# A minibinder against an RGS domain-containing protein

A loop phenylalanine is the most distinctive residue of this site on an RGS domain-containing protein from Boreoeutheria. None of the binders described here has been made or assayed, so all structures and binding effects are predictions.

Target sequence: MFNRAVSRLSRKRPPSDTHDSDGSSGSSRQSVKNTAKWAASLENLLEDPEGVKRFREFLKKEFSEENVLFWLACEDFKKTQDKKQMQEKAKEIYATFLSSKASSQVNVEGQSQLNEKILEEPHPLMFQKLQDQIFNLMKYDSYTRFLKSDLFLKHKRTEEEEEDLPDTQTAAKRASRSGHGGSRL

Starting minibinder, 66 residues: MSLDETIIFLKALLQALEDEMEDDDDDEDDEAIKATREFLMKMLNFYKYMRQRSILEAVEEEERRQ

Folding the sequences together gives this model.
């Protein structure tokens, strides 16, 4: 319906791409299925750096990456023990995610309780209620779609194929590797 | 069209537009393309906000019951 609104896209088929399976060689993941742990809970997904990386990639496609970035910034904030660093981080979190002029504003309620006084004298749990709102937002919205996404399902299939991989595949030239498109790749 | 379906549709339009921007960024259509992207982003943000508020209000209400 709206593709004409772009008036004229000279077209080149975008490369299907990138990052899609990250079946990079590392592979010790065959002993523990990462996608199974990620599907068990959002907590598990966010505890795994690889899970965070893939969830962020998905959230970029949904134009909602700010939610996980805010959550991560609040986790880092709570670990900060130096008062000067905590003050700097609190001001940065507010300016980046919570201010009415924020470049990556998140959708939360109650941010008006954060005033200049608390930004000058922060404490570790000052963002906790807002962080919990964003966690729940992701849990009941983006996370459910992530588990149904092509990004996740392709990674899951790659994980399952590595478990069942006979060694004959290493002997033959990989047709799917040379950009044949198509196959599941 | 439901709210979720509208959001899905707008995301697909934005993705297609961003894919086309890689092809041709040298002509006069760049300004129209950028304006279109800005409009679609504003629409998407409005509908995302509506859905997100509904989700957060439902979660907050459930927490008050417990």
């Amino acid at each position: 319906m709206f593709n004409r609104a772009v008036s004229r896209l000279s077209r080149k088929r975008p490369p299907s791409d990138t990052h899609d399976s990250d079946g990079s060689s590392g592979s010790s993941r065959q002993s523990v299925k990462n996608t199974a742990k990620w599907a068990a809970s959002l907590e598990n997904l966010l505890e795994d750096p690889e899970g965070v990386k893939r969830f962020r990639e998905f959230l970029k496609k949904e134009f909602s990456e700010e939610n996980v970035l805010f959550w991560l910034a609040c986790e880092d904030f709570k670990k900060t023990q130096d008062k000067k660093q905590m003050q700097e981080k609190a001001k940065e979190i507010y300016a980046t995610f919570l201010s009415s002029k924020a470049s990556s504003q998140v959708n939360v309620e109650g941010q008006s309780q954060l005033n200049e006084k608390i930004l000058e004298e922060p404490h570790p749990l000052m963002f906790q209620k807002l962080q919990d709102q964003i966690f729940n937002l992701m849990k009941y919205d983006s996370y459910t779609r992530f588990l149904k996404s092509d990004l996740f399902l392709k990674h899951k299939r790659t994980e399952e194929e590595e478990e069942d991989l006979p060694d004959t595949q290493t002997a033959a030239k990989r047709a799917s590797r040379s950009g044949h498109g198509g196959s599941r790749l | 069209m439901s709210l979720d379906e509208t959001i899905i549709f707008l995301k697909a339009l934005l993705q297609a537009l961003e894919d086309e921007m890689e092809d041709d960024d040298d002509d006069e259509d760049d300004e129209a393309i950028k304006a279109t992207r800005e409009f679609l982003m504003k629409m998407l943000n409005f509908y995302k906000y509506m859905r997100q508020r509904s989700i957060l209000e439902a979660v907050e209400e459930e927490e008050r019951r417990q």

Lys11, Leu14 and Glu18 on the binder's first helix, and Met41 and Leu44 on its second, surround that phenylalanine, target Phe63. The second helix continues past target Asn107, Leu137, Tyr140 and Asp141. Each step makes substitutions in the current lead, initially the starting design, and is judged against it.

## The second helix and positions outside the interface

Step 1 combines M41D and V59S. Met41 rests against target Phe63, and Val59 against target Tyr140. Predicted binding is reduced, and the variant has no reliable placement. Both substitutions put polar groups against aromatic rings, probably sacrificing hydrophobic contact.

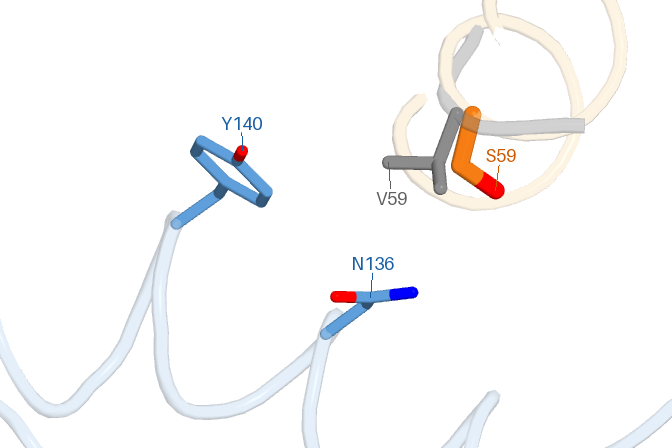
V59S near target Asn136 and Tyr140, overlaid on the earlier pose, with the old side chain gray, the new one orange and target residues blue. Each close-up shows one of several predicted models, with close polar atoms joined by dashes; some don't hold up in repeat predictions, and the text doesn't count them.

Step 2 makes E20H and D23I, at first-helix positions with no consistent target contact. Computed binding is essentially unchanged, so the lead stays. Neither new side chain engages the target, which likely explains the indifference.

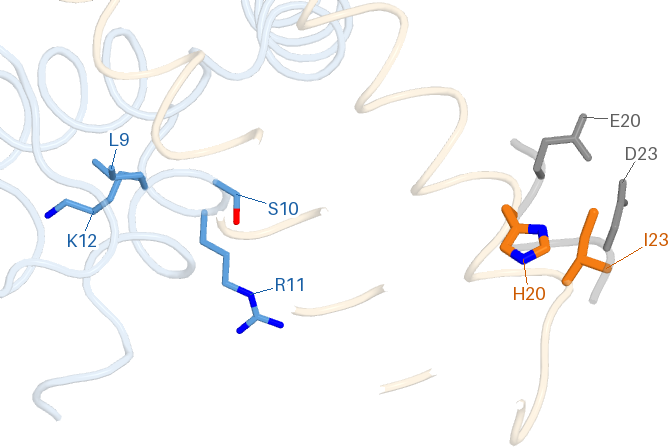
E20H and D23I, with target Leu9, Ser10, Arg11 and Lys12.

Step 3 pairs E20D with D29N on the second helix, again replacing residues without a lasting contact. Predicted binding stays about level, and neither substitution is kept. Both positions remain outside the interface.

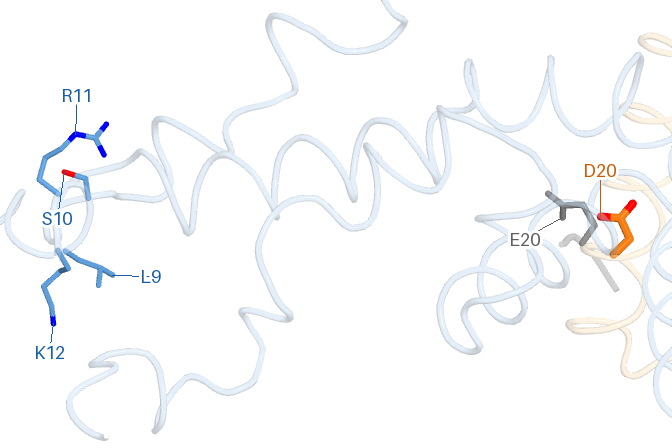
E20D, with target Leu9, Ser10, Arg11 and Lys12.

## Beside target Asn107

Step 4 introduces Y49K and L56E. Tyr49 lies against target Asn107, while Leu56 only grazes target Asn107, Gln133 and Leu137. The modelled interaction gets much stronger, and this becomes the current lead.

The binder repositions, Lys49 keeps the Asn107 contact, and binder Gln52 adds a hydrogen bond to that residue's backbone. Better seating on this polar loop may explain the gain, although Glu56 sits near the like charge of target Glu109. Neither substitution can be credited alone.

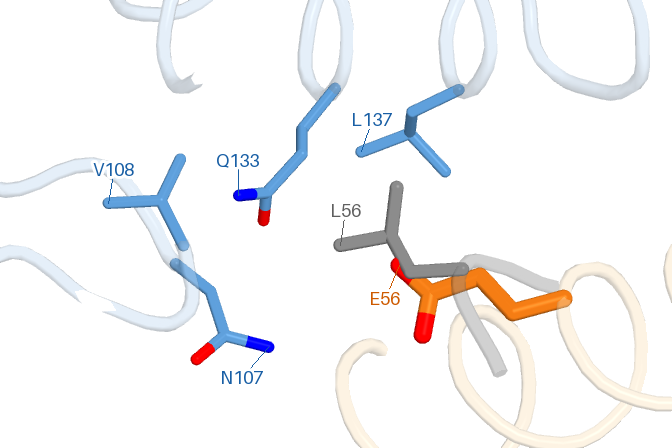
L56E, with target Asn107, Val108, Gln133 and Leu137.

## Around target Phe63 and Asp141

Step 5 applies M41I and L44F to two residues that press on target Phe63. The variant is expected to be a far weaker binder and is discarded. It has no dependable pose. Both replacements are hydrophobic, so shape is the likely problem: isoleucine branches near the backbone, and phenylalanine is bulkier than leucine.

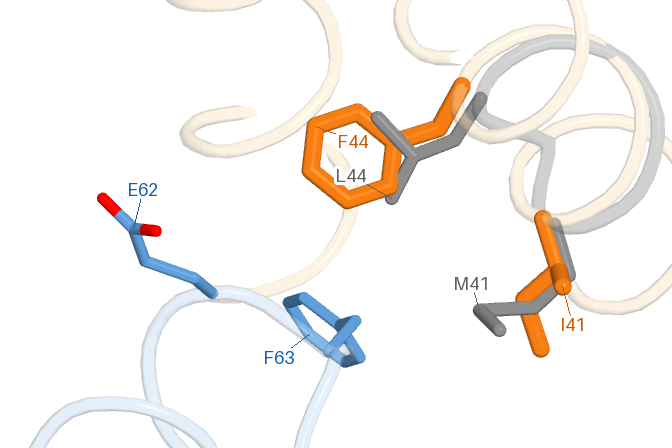
M41I and L44F, overlaid on the earlier pose, with target Glu62 and Phe63.

Step 6 tries L44R and K49E, where Leu44 contacts target Phe63 and Lys49 contacts target Asn107. Computed binding goes down sharply, leaving the placement uncertain and the lead unchanged. Arginine may bury a charge beside the ring, while glutamate could repel target Glu109.

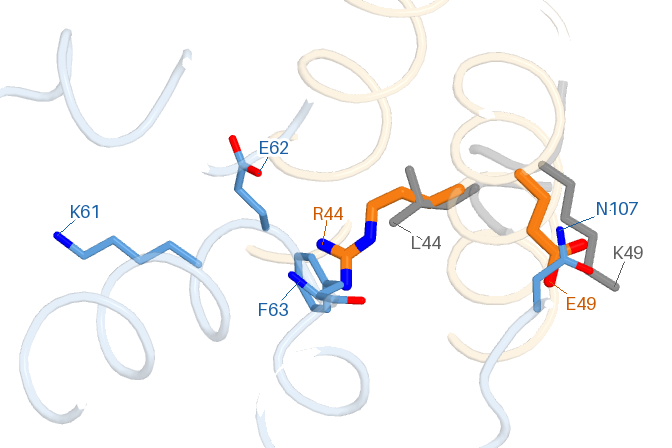
L44R and K49E, overlaid on the earlier pose, with target Lys61, Glu62, Phe63 and Asn107.

Step 7 combines M41L and R51Y. Met41 touches target Phe63, and Arg51 forms a salt bridge with target Asp141 near the like charge of target Arg145. Predicted binding is greatly reduced, and the pair is dropped.

In a shifted pose, Leu41 hardly reaches Phe63, binder Lys11 loses contact with it, and Tyr51 lies against Asp141 without a salt bridge. These losses seem to outweigh a new hydrogen bond from binder Lys48 to the backbone of target Glu62.

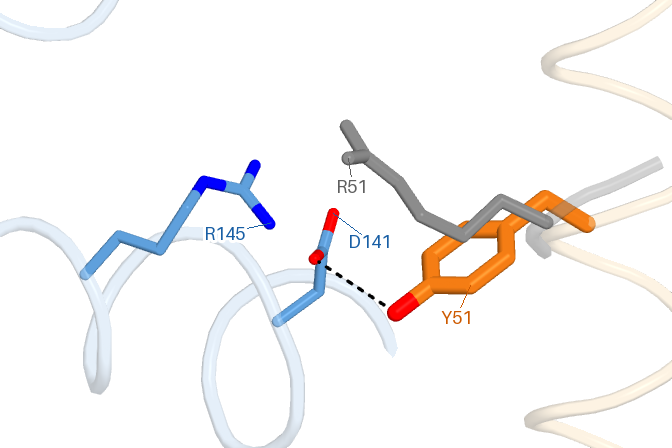
R51Y, with target Asp141 and Arg145.

Step 8 places aromatics at two positions contacting target Phe63, through E18W and M41F. The modelled interaction gets much weaker, so neither is kept. Phe41 still meets the ring, but Trp18 makes no stable contact. The binder moves, bringing its Ile55 against target Tyr140, perhaps because the larger side chains do not fit the earlier arrangement.

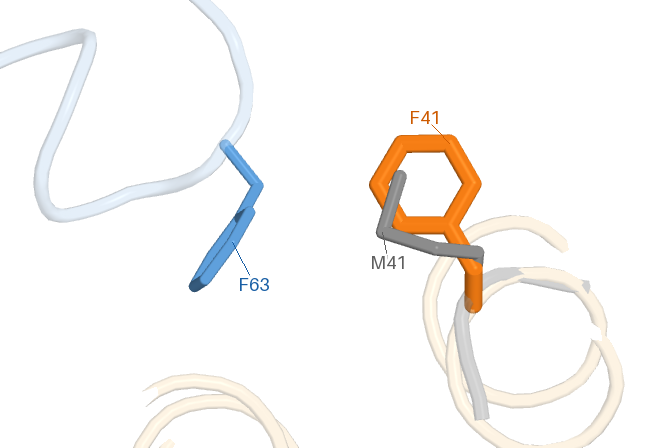
M41F beside target Phe63, with the old binder overlaid on the new pose.

Step 9 makes L14I and E18R, replacing first-helix residues that both lean on target Phe63. This variant is predicted to bind more weakly and is set aside. The pose changes, with Ile14 retaining the contact and Arg18 losing it. Poorer coverage of the ring may cost more than binder Lys48 gains from a salt bridge to target Glu66.

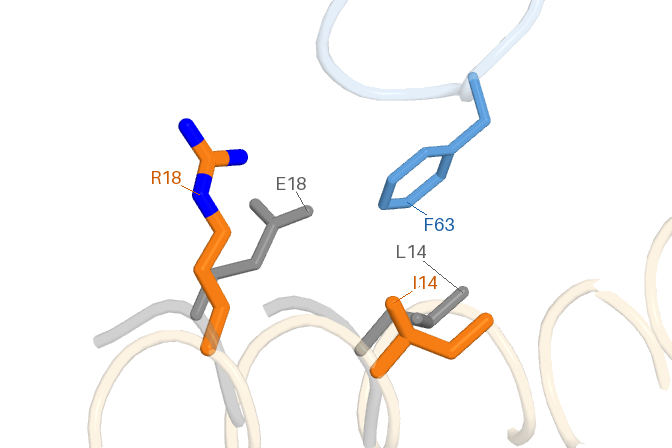
L14I and E18R, with target Phe63.

Step 10 uses M41Y and R51Y, altering the methionine against target Phe63 and the arginine paired with target Asp141. Computed binding goes down steeply, and the lead stands. No clear pose emerges. Tyr41 may crowd the ring, and Tyr51 cannot form a salt bridge.

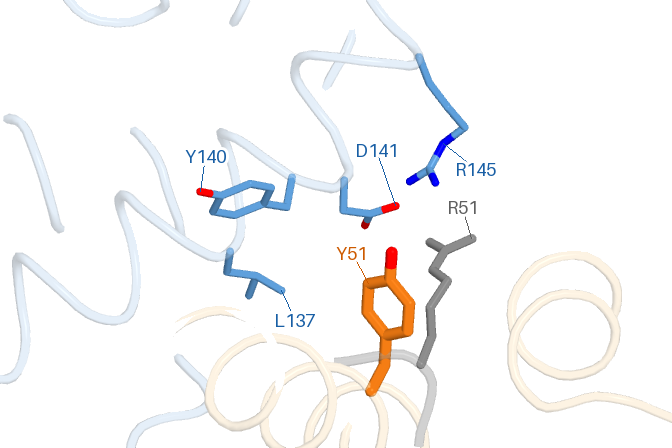
R51Y, with target Leu137, Tyr140, Asp141 and Arg145.

## Along the second helix

Step 11 pairs the reversion K49Y with Q52M. Lys49 touches target Asn107, while Gln52 hydrogen bonds to it, backbone included, and also contacts target Leu137. Predicted binding is heavily reduced, so the lead is retained. The variant cannot be placed with confidence. Methionine lacks glutamine's hydrogen-bonding amide, and the reversion may also undo part of the gain from step 4.

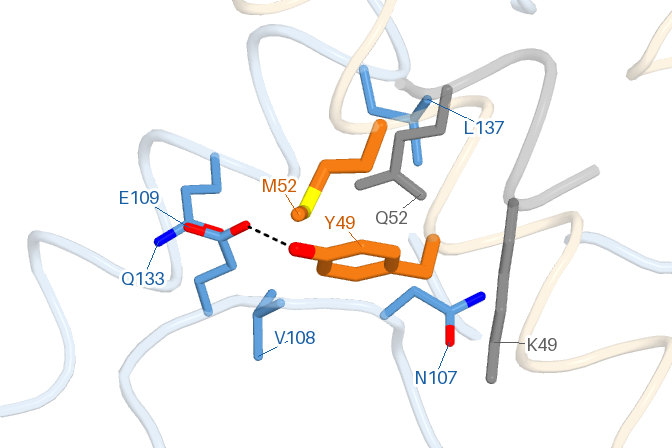
K49Y and Q52M, with target Asn107, Val108, Glu109, Gln133 and Leu137.

Step 12 introduces R51K and V59Y, at the salt bridge to target Asp141 and the contact with target Tyr140. The result is expected to be a much weaker binder and is not adopted. Both interactions survive in a shifted pose, and binder Lys48 gains a hydrogen bond to the backbone of target Glu62. The contacts do not explain the loss.

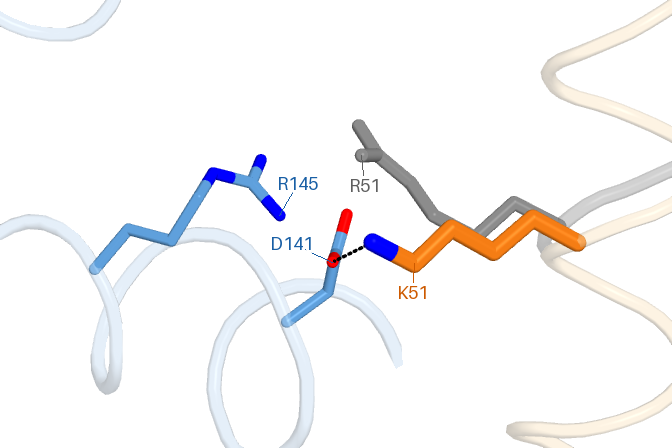
R51K, with target Asp141 and Arg145.

## Both helices near target Phe63, and their neighbors

Step 13 combines E18L and R37F. Glu18 lies against target Phe63, whereas Arg37, on the second helix, has no regular target contact. Computed binding goes up, and both substitutions enter the current lead.

The binder shifts, with Leu18 against Phe63, Phe37 brushing it, and Lys48 hydrogen bonding to the backbone of target Glu62. Exchanging charged side chains for nonpolar ones probably gives the ring better surroundings, though the separate contributions are unknown.

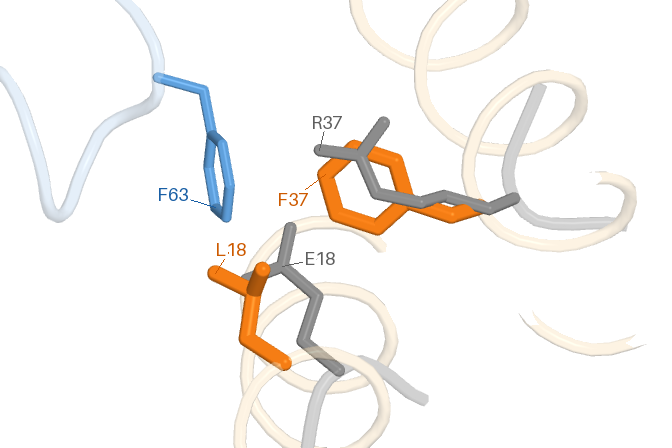
E18L and R37F, with target Phe63.

Step 14 tries F37I and I55K. Phe37 lightly touches target Phe63, and Ile55 rests on target Asp141. The modelled interaction gets far weaker, with no trustworthy pose, and the pair is rejected. Lysine might pair with Asp141, but could also repel binder Arg51 or target Arg145. The smaller Ile37 may leave Phe63 less covered.

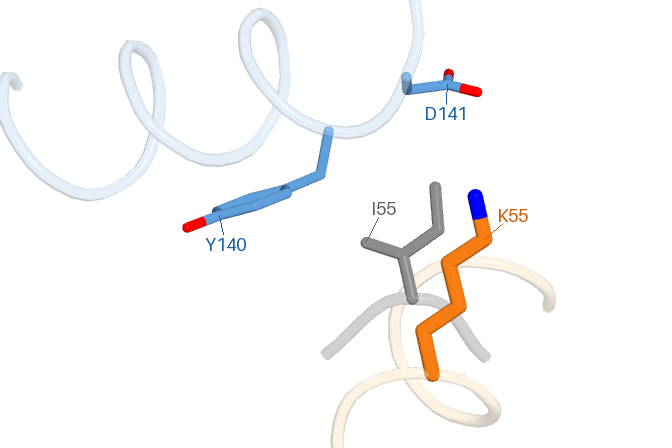
I55K, with target Tyr140 and Asp141.

Step 15 makes K11R and L44P. Lys11 contacts target Glu62 and Phe63, forming a salt bridge with the former near target Arg145, and Leu44 touches Phe63. Predicted binding is sharply reduced, and the lead holds. The placement becomes unreliable. Proline is the likelier cause, since it disrupts helices, while arginine preserves the charge.

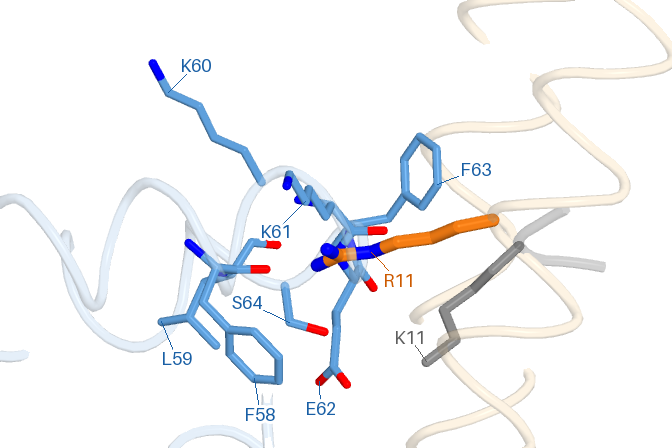
K11R, overlaid on the earlier pose, with target residues Phe58 through Ser64.

Step 16 applies K11D and Q15M to the lysine paired with target Glu62 and a glutamine that skims target Phe63. The variant is predicted to bind far more weakly and goes no further. It finds no convincing pose, plausibly because aspartate turns attraction to Glu62 into repulsion.

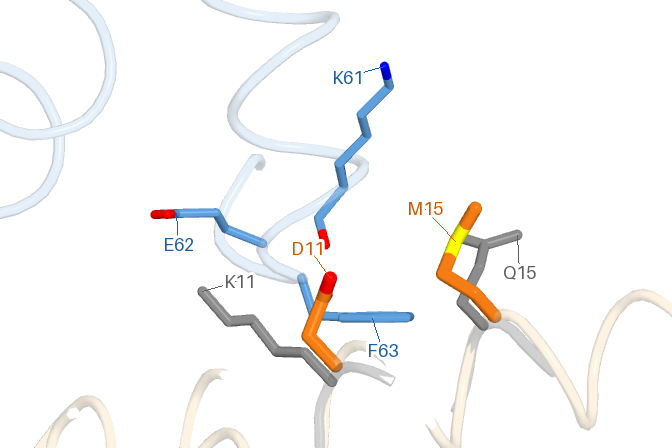
K11D and Q15M, overlaid on the earlier pose, with target Lys61, Glu62 and Phe63.

Step 17 combines K49R and I55M, at the contacts with target Asn107 and Asp141 respectively. Computed binding goes down markedly, so neither is carried forward. Without a reliable pose the cause is unclear, but preserving charge and hydrophobicity is apparently not enough here.

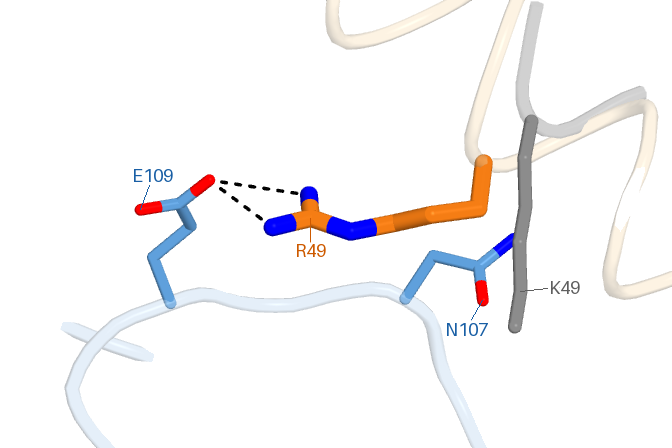
K49R, with target Asn107 and Glu109.

Step 18 pairs K11R with Q15N. Lys11 has its salt bridge to target Glu62 and touches target Phe63, which Gln15 scarcely reaches. Predicted binding is improved, making this the current lead.

Arg11 keeps the salt bridge and hydrogen bonds to the Glu62 backbone, although it leaves Phe63. Asn15 packs against Phe63 and hydrogen bonds to the backbone of target Lys61. Binder Lys48 exchanges its Glu62 backbone bond for a salt bridge with target Glu66. The new backbone bonds probably help secure the first helix, and the result supports blaming proline in step 15.

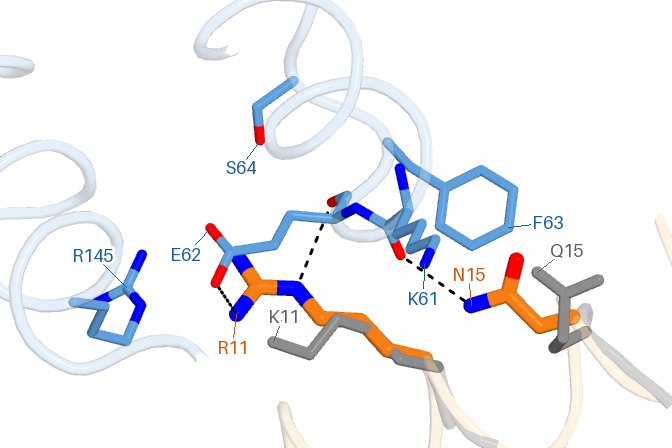
K11R and Q15N, with target Lys61, Glu62, Phe63, Ser64 and Arg145.

## What this target wants from a binder

The best design overall carries K11R, Q15N, E18L, R37F, Y49K and L56E. Its interface is confidently modelled, and it is expected to be a far stronger binder than the starting design.

Final sequence: MSLDETIIFLRALLNALLDEMEDDDDDEDDEAIKATFEFLMKMLNFYKKMRQRSIEEAVEEEERRQ

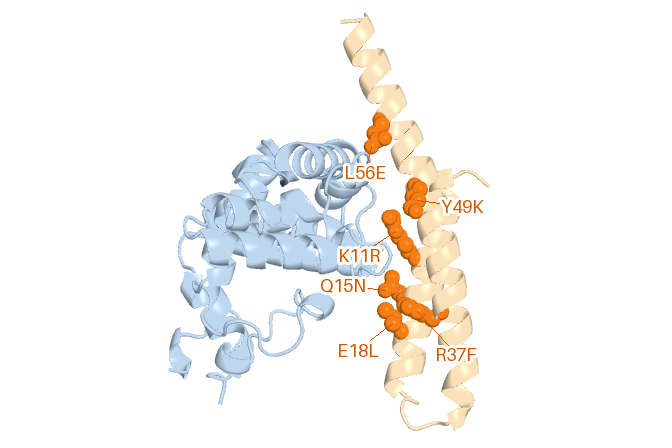
The final complex, with the target pale blue, the binder pale orange and side chains that differ from the start as orange spheres.

The predictions favor a fitted hydrophobic pocket around target Phe63, built from binder Leu14, Leu18, Phe37, Met41 and Leu44. At its rim they favor polar partners: binder Arg11 for target Glu62, Asn15 for the Lys61 backbone, and Lys48 for the Phe63 backbone, Ser64 and Glu66. Farther along, binder Lys49 and the amide of Gln52 suit target Asn107. Binder Arg51 supplies a positive charge for target Asp141, while nonpolar Ile55 and Val59 rest on target Asp141 and Tyr140.

Because substitutions come in pairs, individual preferences remain inferences. The predictions argue against charge, proline or extra bulk at binder positions 41 and 44, an acid at 11, and loss of the polar interactions at 51 and 52. Even conservative changes deserve caution, since every variant replacing Met41 has reduced predicted binding.